The target was a DUF1203 domain-containing protein from Burkholderiales.

Target sequence: MDFRILGLDPAPFRPMFTMTDERLRELGALRVRIDSPRSAPDRITLDDAAPGETVLLLNHVHLEVESPYRGTHAIYVRENGGERFDRVNEVPSALRGRMLSVRAFDAAGMMVDADLVEGDRIEALIERLFAPPSVTYLQVHFARRGCYAARVERAAESSMTRS

Starting minibinder: GLSPADRARLRRLLEEFIPAVAKISPKKARAVARLLRELDENPDIDKEDLGGFYMFIHNLQPPMSNREDFRRYLREKRELLAFMERLFRQ

Predicted structure:
Amino acid sequence: MDFRILGLDPAPFRPMFTMTDERLRELGALRVRIDSPRSAPDRITLDDAAPGETVLLLNHVHLEVESPYRGTHAIYVRENGGERFDRVNEVPSALRGRMLSVRAFDAAGMMVDADLVEGDRIEALIERLFAPPSVTYLQVHFARRGCYAARVERAAESSMTRS
Amino acid sequence: GLSPADRARLRRLLEEFIPAVAKISPKKARAVARLLRELDENPDIDKEDLGGFYMFIHNLQPPMSNREDFRRYLREKRELLAFMERLFRQ
Repeated sequence: MDFRILGLDPAPFRPMFTMTDERLRELGALRVRIDSPRSAPDRITLDDAAPGETVLLLNHVHLEVESPYRGTHAIYVRENGGERFDRVNEVPSALRGRMLSVRAFDAAGMMVDADLVEGDRIEALIERLFAPPSVTYLQVHFARRGCYAARVERAAESSMTRS
Repeated sequence: GLSPADRARLRRLLEEFIPAVAKISPKKARAVARLLRELDENPDIDKEDLGGFYMFIHNLQPPMSNREDFRRYLREKRELLAFMERLFRQ
């Protein structure tokens, strides 16, 4: 099956990058300078910030549903990392080389399945978790600290390509 | 700044959101009402101020409520946030 992995829309974060550190702290956010490779996976591009970059660390509501699984997690976002990741059948670099918790949700926001996988092997798990038709999307978390990483959807077929 | 049309649209969306929040959390509805007052009192409101509004609204976590009230809350919240996201893209 075809799958689509999505980073976050950068638009909500654009006004935050120019704020003072004091203003950011009032919103519960922090500006952080990155000093190690592979230490700050950006949730917009789904790639890691480079050493020397400054990113925002902030609390993000990644699952706003009526069910007991509603949740928030800390995320990193970078200002100039490039385009939002939004690709079919591609696994972004931030997920590779990391242990992932992949969680399957139905339309009501109930978690109906979950498993752990190394990011380099995520494709087979995505296919398995989407096998039940009741699963409408997946969420990926980095397993070590538990933080939200990415959304996974079944790729929609274009009507123009099917005609 | 905001164009007069965008300011009016944002104001209406906040006015519609407040009662939806109030059904599940009067305390959080009062906090959203303060944002509406800030909008009305600041003719020079800018994108950084709106970024603050966005983050506050996005991070609201009202207590669990009945299904109808929560669905109304989410619908109004989504409409408000989607409009603000369009403003940030401009």

Nothing was tested in the laboratory; all structures and effects on binding are computed predictions.

## Variant 1

For binding to the target, G52A+Q61M+F70Y was predicted to be beneficial. A52, in binder helix 3, reached the target's L27. In the following loop, M61 lay against the target's V61, R70 and T72, where glutamine had made little contact. In helix 4, Y70 gave up the target's V65 but kept E66, and its hydroxyl allowed a hydrogen bond to the target's R70. Binder R71 also gained a salt bridge to E66. Added nonpolar and polar contacts may both have helped, and all three substitutions were carried forward.

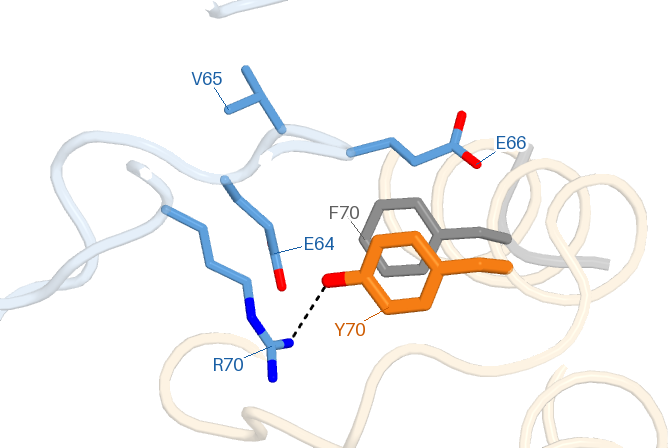
F70Y near target E64, V65, E66 and R70, with the old side chain gray, the new one orange and target residues blue. These views use one predicted model apiece and draw its polar contacts as dashes; the description keeps to bonds found in a majority of the models.

## Variant 2

Relative to the best design so far, E48Q+D49N+R71A made a poorer predicted binder. In helix 3, Q48 still hydrogen-bonded to the target's T18, but neither Q48 nor N49 could form the acids' salt bridges to the target's R23. A71 likewise lost the bridge to the target's E66. Removing charge pairing at both patches together was a plausible cause, and the variant was dropped.

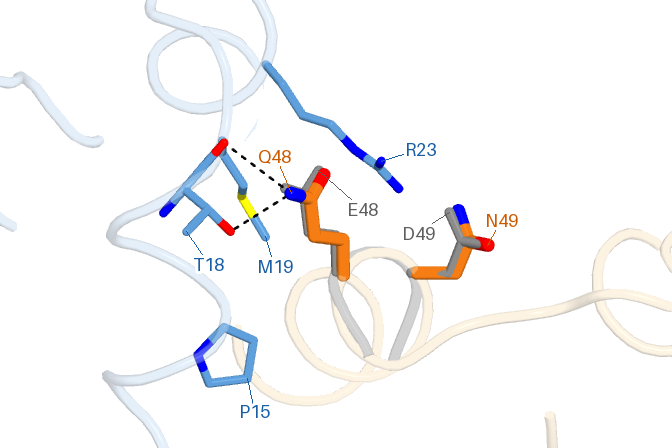
E48Q+D49N near target T18, M19 and R23.

## Variant 3

For the G51D+M61E+P62S variant, the interface was predicted to bind far worse, and no reliable pose emerged. Binder G51 had sat beside the target's nonpolar P15 and M19, M61 had rested on the target's V61, and P62 had made a backbone hydrogen bond to the target's R70. Acids probably suited these nonpolar surroundings poorly, and serine may have loosened the loop. None was kept.

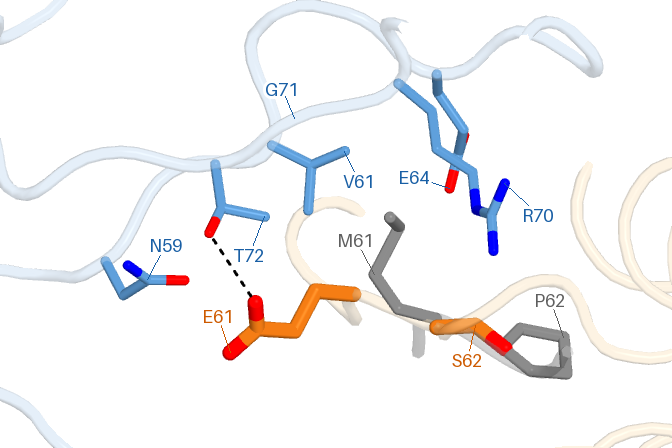
M61E+P62S near target V61, E64, R70 and T72.

## Variant 4

With G51S+M55I+E85R applied, predicted binding was enhanced. The small S51 hydrogen-bonded to the backbone of the target's P12 and touched P15. Branched I55 kept methionine's contact with the target's M16 and added F13 and L58. In helix 4, R85 hardly engaged the target, but it removed an acid from beside the target's D9, presumably easing repulsion. Binder N59 also gained a hydrogen bond to the backbone of the target's N59. This became the best design so far, with no single substitution clearly responsible.

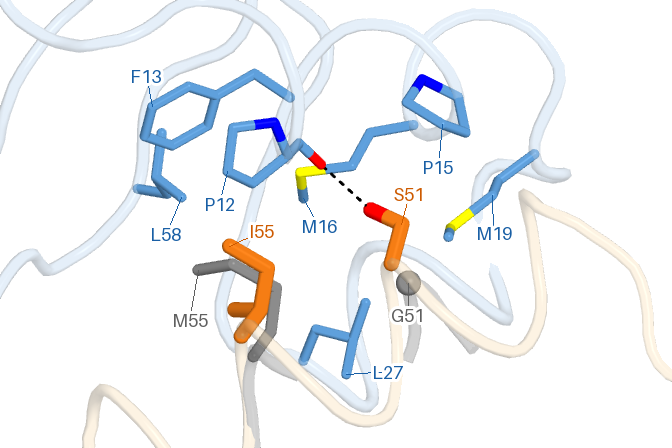
M55I+G51S near target P12, F13, P15, M16 and L58.

## Variant 5

In silico, H58Q+M61D+Y73T sharply lowered affinity. Q58, in helix 3, lost histidine's packing against the target's H60 and V61 and its hydrogen bond to the V61 backbone. D61 paired with the target's R70, but sacrificed methionine's packing and approached the like-charged E64. T73, in helix 4, lost tyrosine's hydrogen bond to that glutamate. The new salt bridge apparently could not offset these losses, and the variant was discarded.

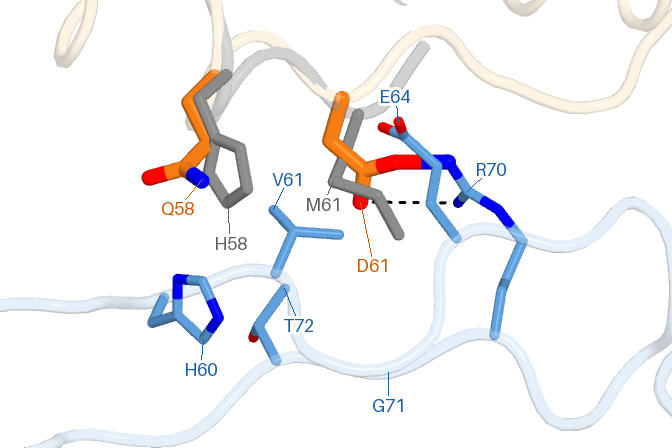
M61D+H58Q near target H60, V61, E64 and R70.

## Variant 6

Once S51F+M61Q+M64I was made, the binder was expected to grip far more loosely, and it could not be placed with confidence. In its loop, M64 had covered the target's E66, S67 and R70. Glutamine at 61 had been compatible with a pose in the starting design, so suspicion fell more on the branched I64 or on F51, a bulky ring where serine had fitted against the target's P12 and P15. None was retained.

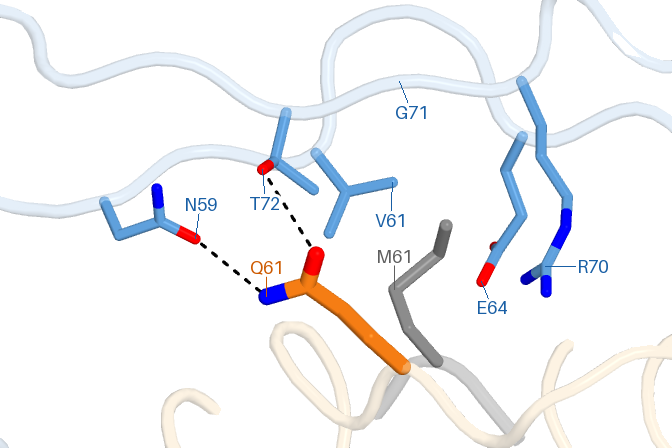
M61Q near target V61, R70 and T72.

## Variant 7

For binding to the target, A52Y+H58Y+R71N was computed to be neutral. Y52 extended beyond the target's L27 to M19, R23 and E26, hydrogen-bonding to the last. Y58 reproduced histidine's contacts, suggesting that either ring could serve. N71 replaced the salt bridge to the target's E66 with a hydrogen bond, and binder E48 lost some packing. Gains and losses may have cancelled, and the best design so far stood.

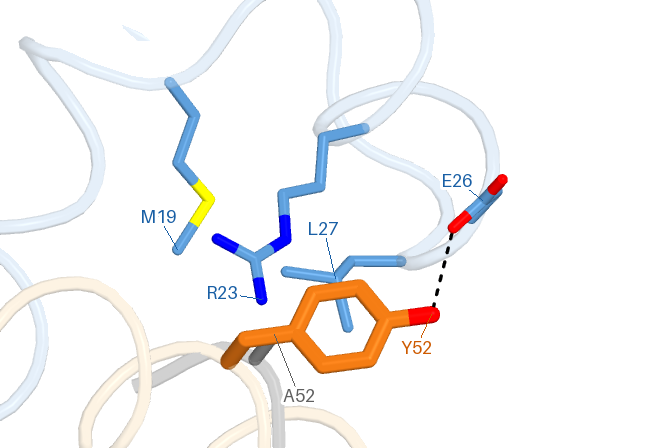
A52Y near target M19, R23, E26 and L27.

## Variant 8

Relative to the best design so far, I55F+P63Y+R78N gave a poorer binder in the prediction. F55 kept isoleucine's partners and added the target's P12, while binder positions 63 and 78 had little contact before or after. Elsewhere, binder Y73 lost its hydrogen bond to the target's E64, and binder N59 and M64 lost packing. The larger ring may have shifted the interface, although the contacts did not establish this. The variant was set aside.

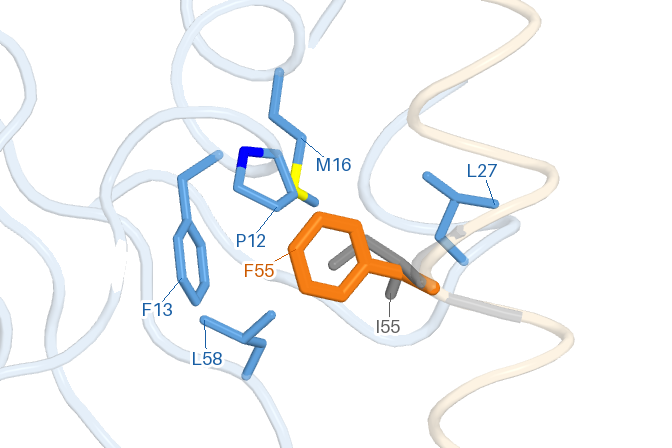
I55F near target P12, F13, M16 and L58.

## Variant 9

For the K47F+I55V+R78N variant, the modelled interface bound worse. F47, in helix 3, touched the target's P15 as lysine had. V55, a methyl group shorter than isoleucine, kept the target's M16 but no longer reached F13 or L58. An underfilled hydrophobic patch was a reasonable explanation, though R78N, shared with the previous variant, could also have contributed. Nothing was carried forward.

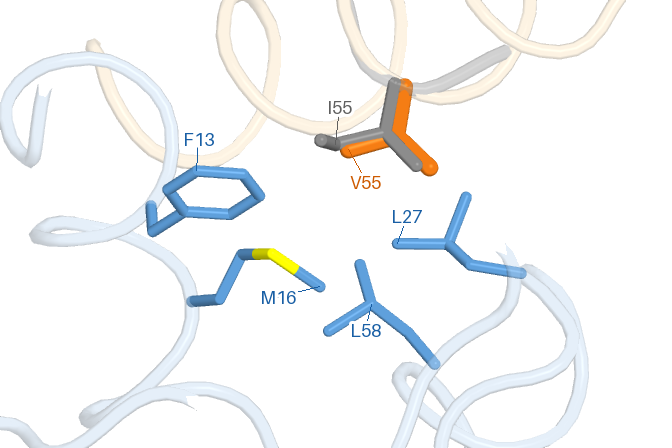
I55V near target F13, M16 and L58.

## Variant 10

With R67A+L74Y+F88A applied in helix 4, predicted binding was greatly reduced. A67 lost arginine's salt bridge to the target's E66, and binder R71 lost its bridge too. A88 kept only the target's A11, where phenylalanine had also covered P12 and P15. Y74 added packing and a hydrogen bond to the backbone of the target's V65, but this seemingly did not compensate for shortening the other side chains. The variant was rejected.

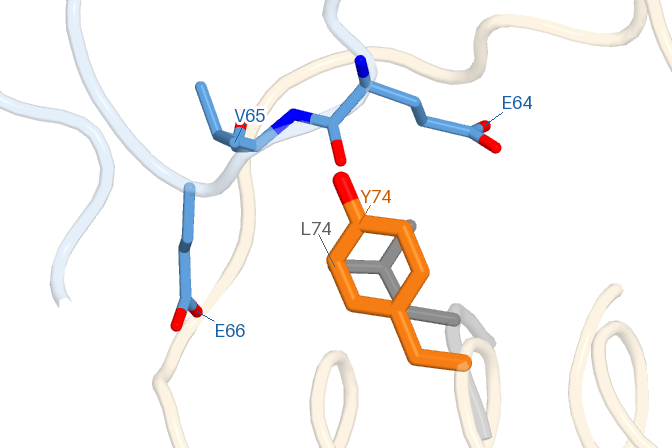
L74Y near target E64, V65 and E66.

## Variant 11

In silico, S51Y+R85N+R89K lowered affinity greatly and left no trustworthy pose. Binder R85 had made little contact, and K89 preserved the charge with which arginine had paired with the target's D9. Y51 was therefore the likeliest cause: as with F51, a ring probably had no room against the target's P12 and P15. The substitutions were not kept.

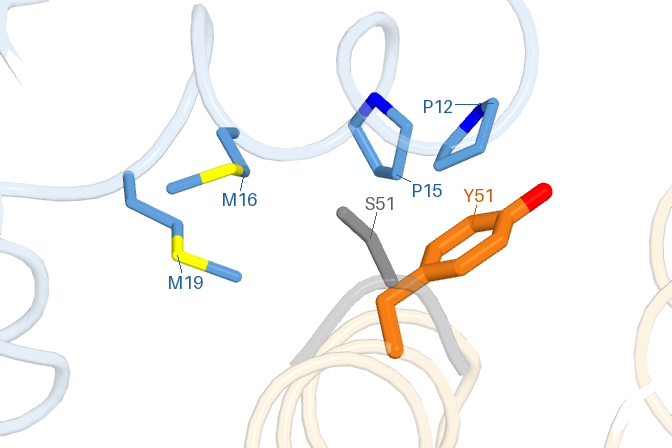
S51Y near target P12, P15, M16 and M19.

## Variant 12

Once E48D+R71Q was made, the binder was predicted to grip more loosely than the best design so far. D48 kept the charge but, being shorter, lost glutamate's packing on the target's P15, T18 and M19, the hydrogen bond to T18 and the salt bridge to R23. Q71 held the target's E66 by a hydrogen bond instead of a salt bridge. Weakening both sites may have been costly, and the variant was dropped.

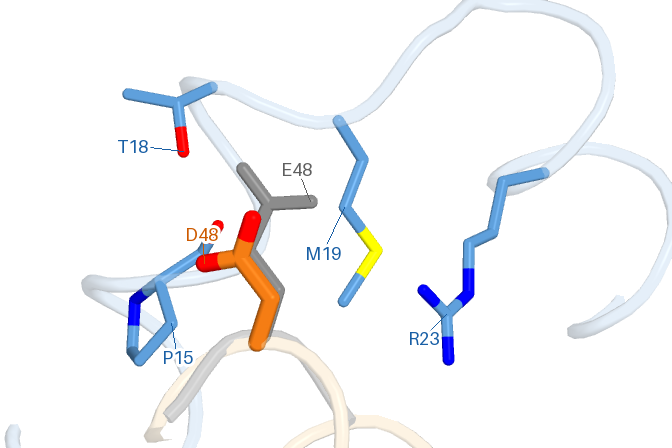
E48D near target P15, T18, M19 and R23.

## Variant 13

For predicted binding, E48F+A52N+K77V was strongly detrimental. F48 lay against the target's P15 and T18 but made no polar bonds. The polar N52 lost alanine's contact with the target's L27. In helix 4, V77 gave up lysine's packing and salt bridge with the target's E64. The losses were spread across the interface, so none could be singled out, and the variant was discarded.

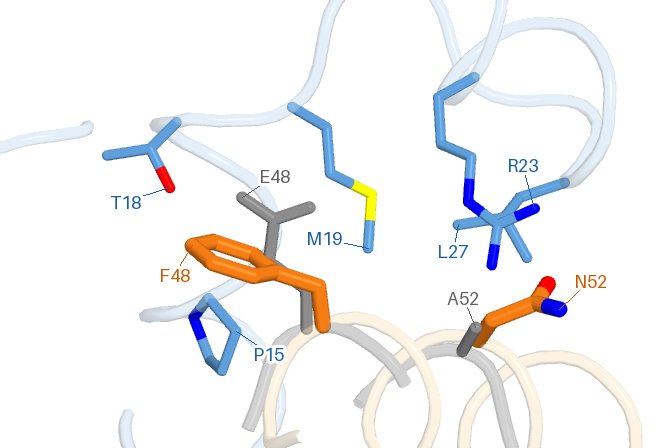
E48F+A52N near target P15, T18, R23 and L27.

## Variant 14

Relative to the best design so far, E48D+I55L produced a much poorer modelled binder. D48 again fell short of the target. L55 kept the target's M16 but exchanged F13 and L58 for L27, and binder N59, M61 and M64 each lost packing. This fared worse than E48D+R71Q, hinting that the branching at position 55 mattered as well as its hydrophobicity. Neither substitution was retained.

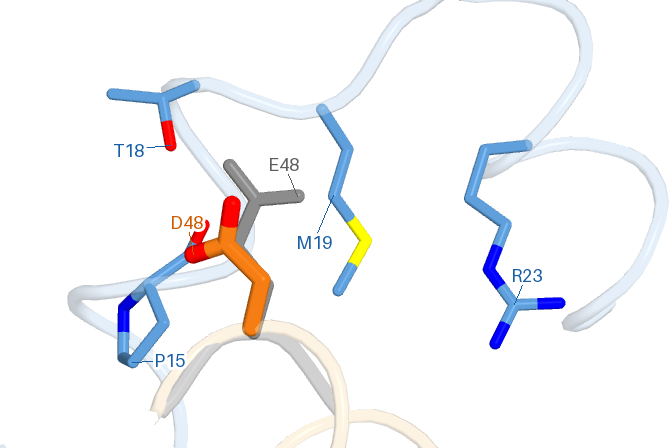
E48D near target P15, T18, M19 and R23.

## Variant 15

For the S51Y+Y54V+R85Y variant, the interface was computed to bind far worse, without a dependable pose. V54 removed a helix 3 ring that had rested on the target's P12, and Y85 added bulk near D9 and P12. Every variant with a ring at binder position 51 had now lost its pose, which pointed to crowding there, although that change was never made alone. The variant was set aside.

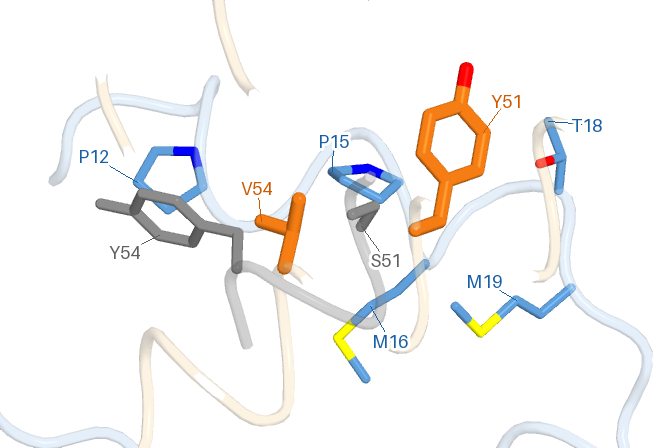
S51Y+Y54V near target P12, P15 and M16.

## Variant 16

With K23R+F88L applied, binding was predicted to be enhanced. Binder position 23, in helix 1, had no lasting target contact with either side chain. L88 kept the target's A11 and P12 but let go of P15, while binder Y73 gained packing on the target's E64. Leucine may have fitted more comfortably, but the contacts did not clearly explain the gain. Both substitutions were carried forward.

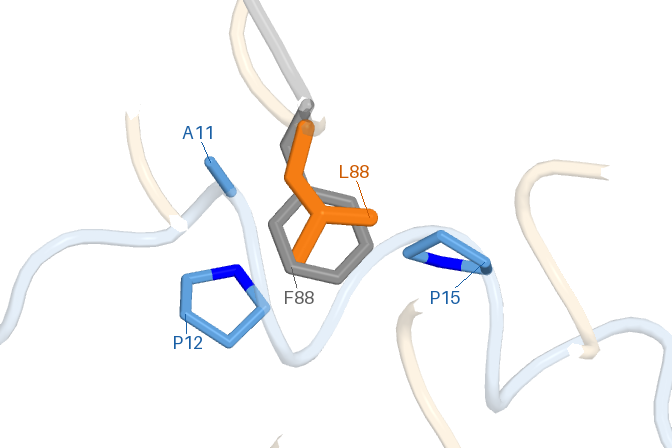
F88L near target A11, P12 and P15.

## Variant 17

In silico, E48V+E68R left affinity about the same. V48 kept only the target's M19, losing the hydrogen bond to T18 and the salt bridge to R23. Position 68, in binder helix 4, stayed out of steady contact. The contacts did not explain this tolerance, which showed that E48's polar bonds were not indispensable in this setting. The best design so far was unchanged.

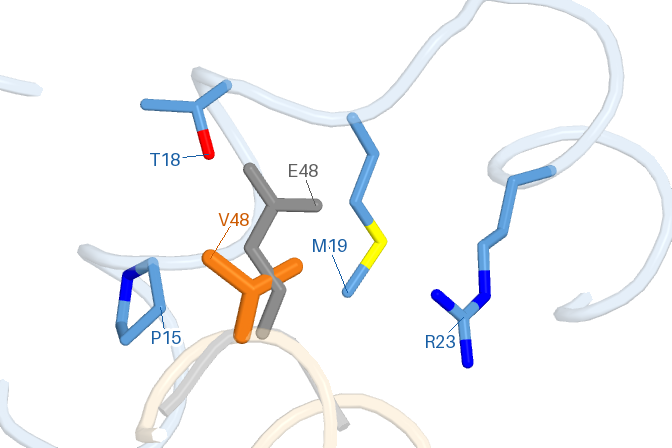
E48V near target T18, M19 and R23.

## Variant 18

Once A52L+N59V+R89Q was made, the binder was expected to grip more loosely. L52 touched the target's L27, as alanine had. V59 could not make asparagine's hydrogen bond to the backbone of the target's N59, and Q89 reduced the salt bridge with the target's D9 to a hydrogen bond. Binder Y73 also disengaged from the target's E64. These polar losses offered a plausible explanation, and the variant was not kept.

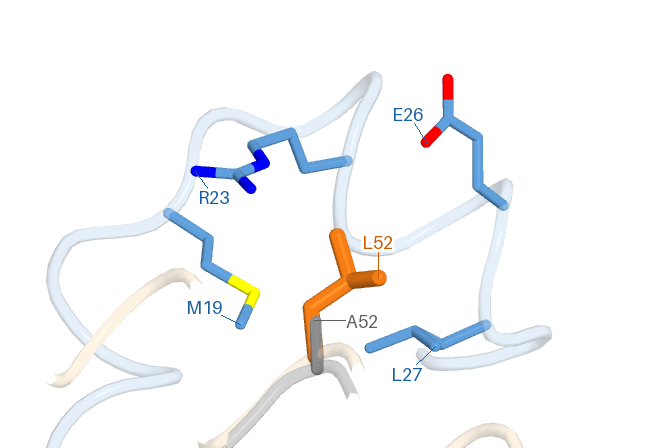
A52L near target M19, R23, E26 and L27.

## What the predictions favored

The best design overall was variant 16, carrying K23R+G51S+G52A+M55I+Q61M+F70Y+E85R+F88L. It was predicted to bind far better than the starting design, through a confidently modelled interface.

Final sequence: GLSPADRARLRRLLEEFIPAVARISPKKARAVARLLRELDENPDIDKEDLSAFYIFIHNLMPPMSNREDYRRYLREKRELLAFMRRLLRQ

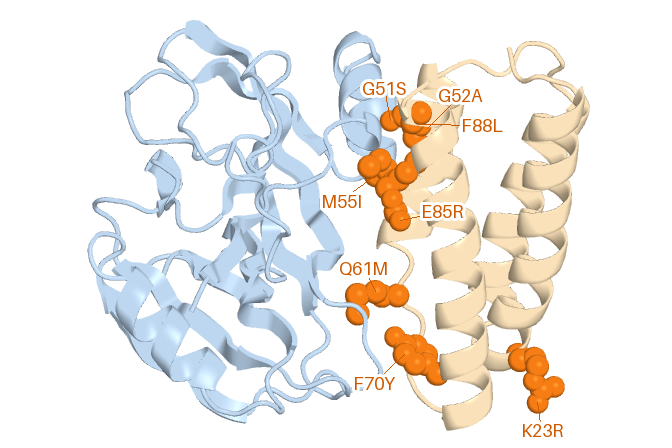
The final complex, with the target pale blue, the binder pale orange and side chains that differ from the start as orange spheres.

Because substitutions always came in groups, the preferences at single positions remained inferences. Against the target's helical patch of A11, P12, F13, P15, M16 and L27, the predictions favored close nonpolar packing: a small serine at binder position 51, isoleucine at 55, tyrosine at 54 and leucine at 88. Alanine sufficed at 52, where tyrosine was also tolerated. Around the target's H60, V61 and R70, they favored a ring at binder position 58, asparagine at 59, and a loop bearing M61, P62 and M64, followed by Y70.

At the charged sites, they favored complementary partners: binder R67 and R71 for the target's E66, K77 and Y73 for its E64, R89 for its D9, and E48 and D49 for its R23. Valine at 48 and asparagine at 71 were each tolerated in one combination.

The predictions argued against rings or an acid at binder position 51, acids at 61, aspartate at 48, reshaping I55, cutting 88 down to alanine, placing an acid beside the target's D9, and removing several salt bridges at once.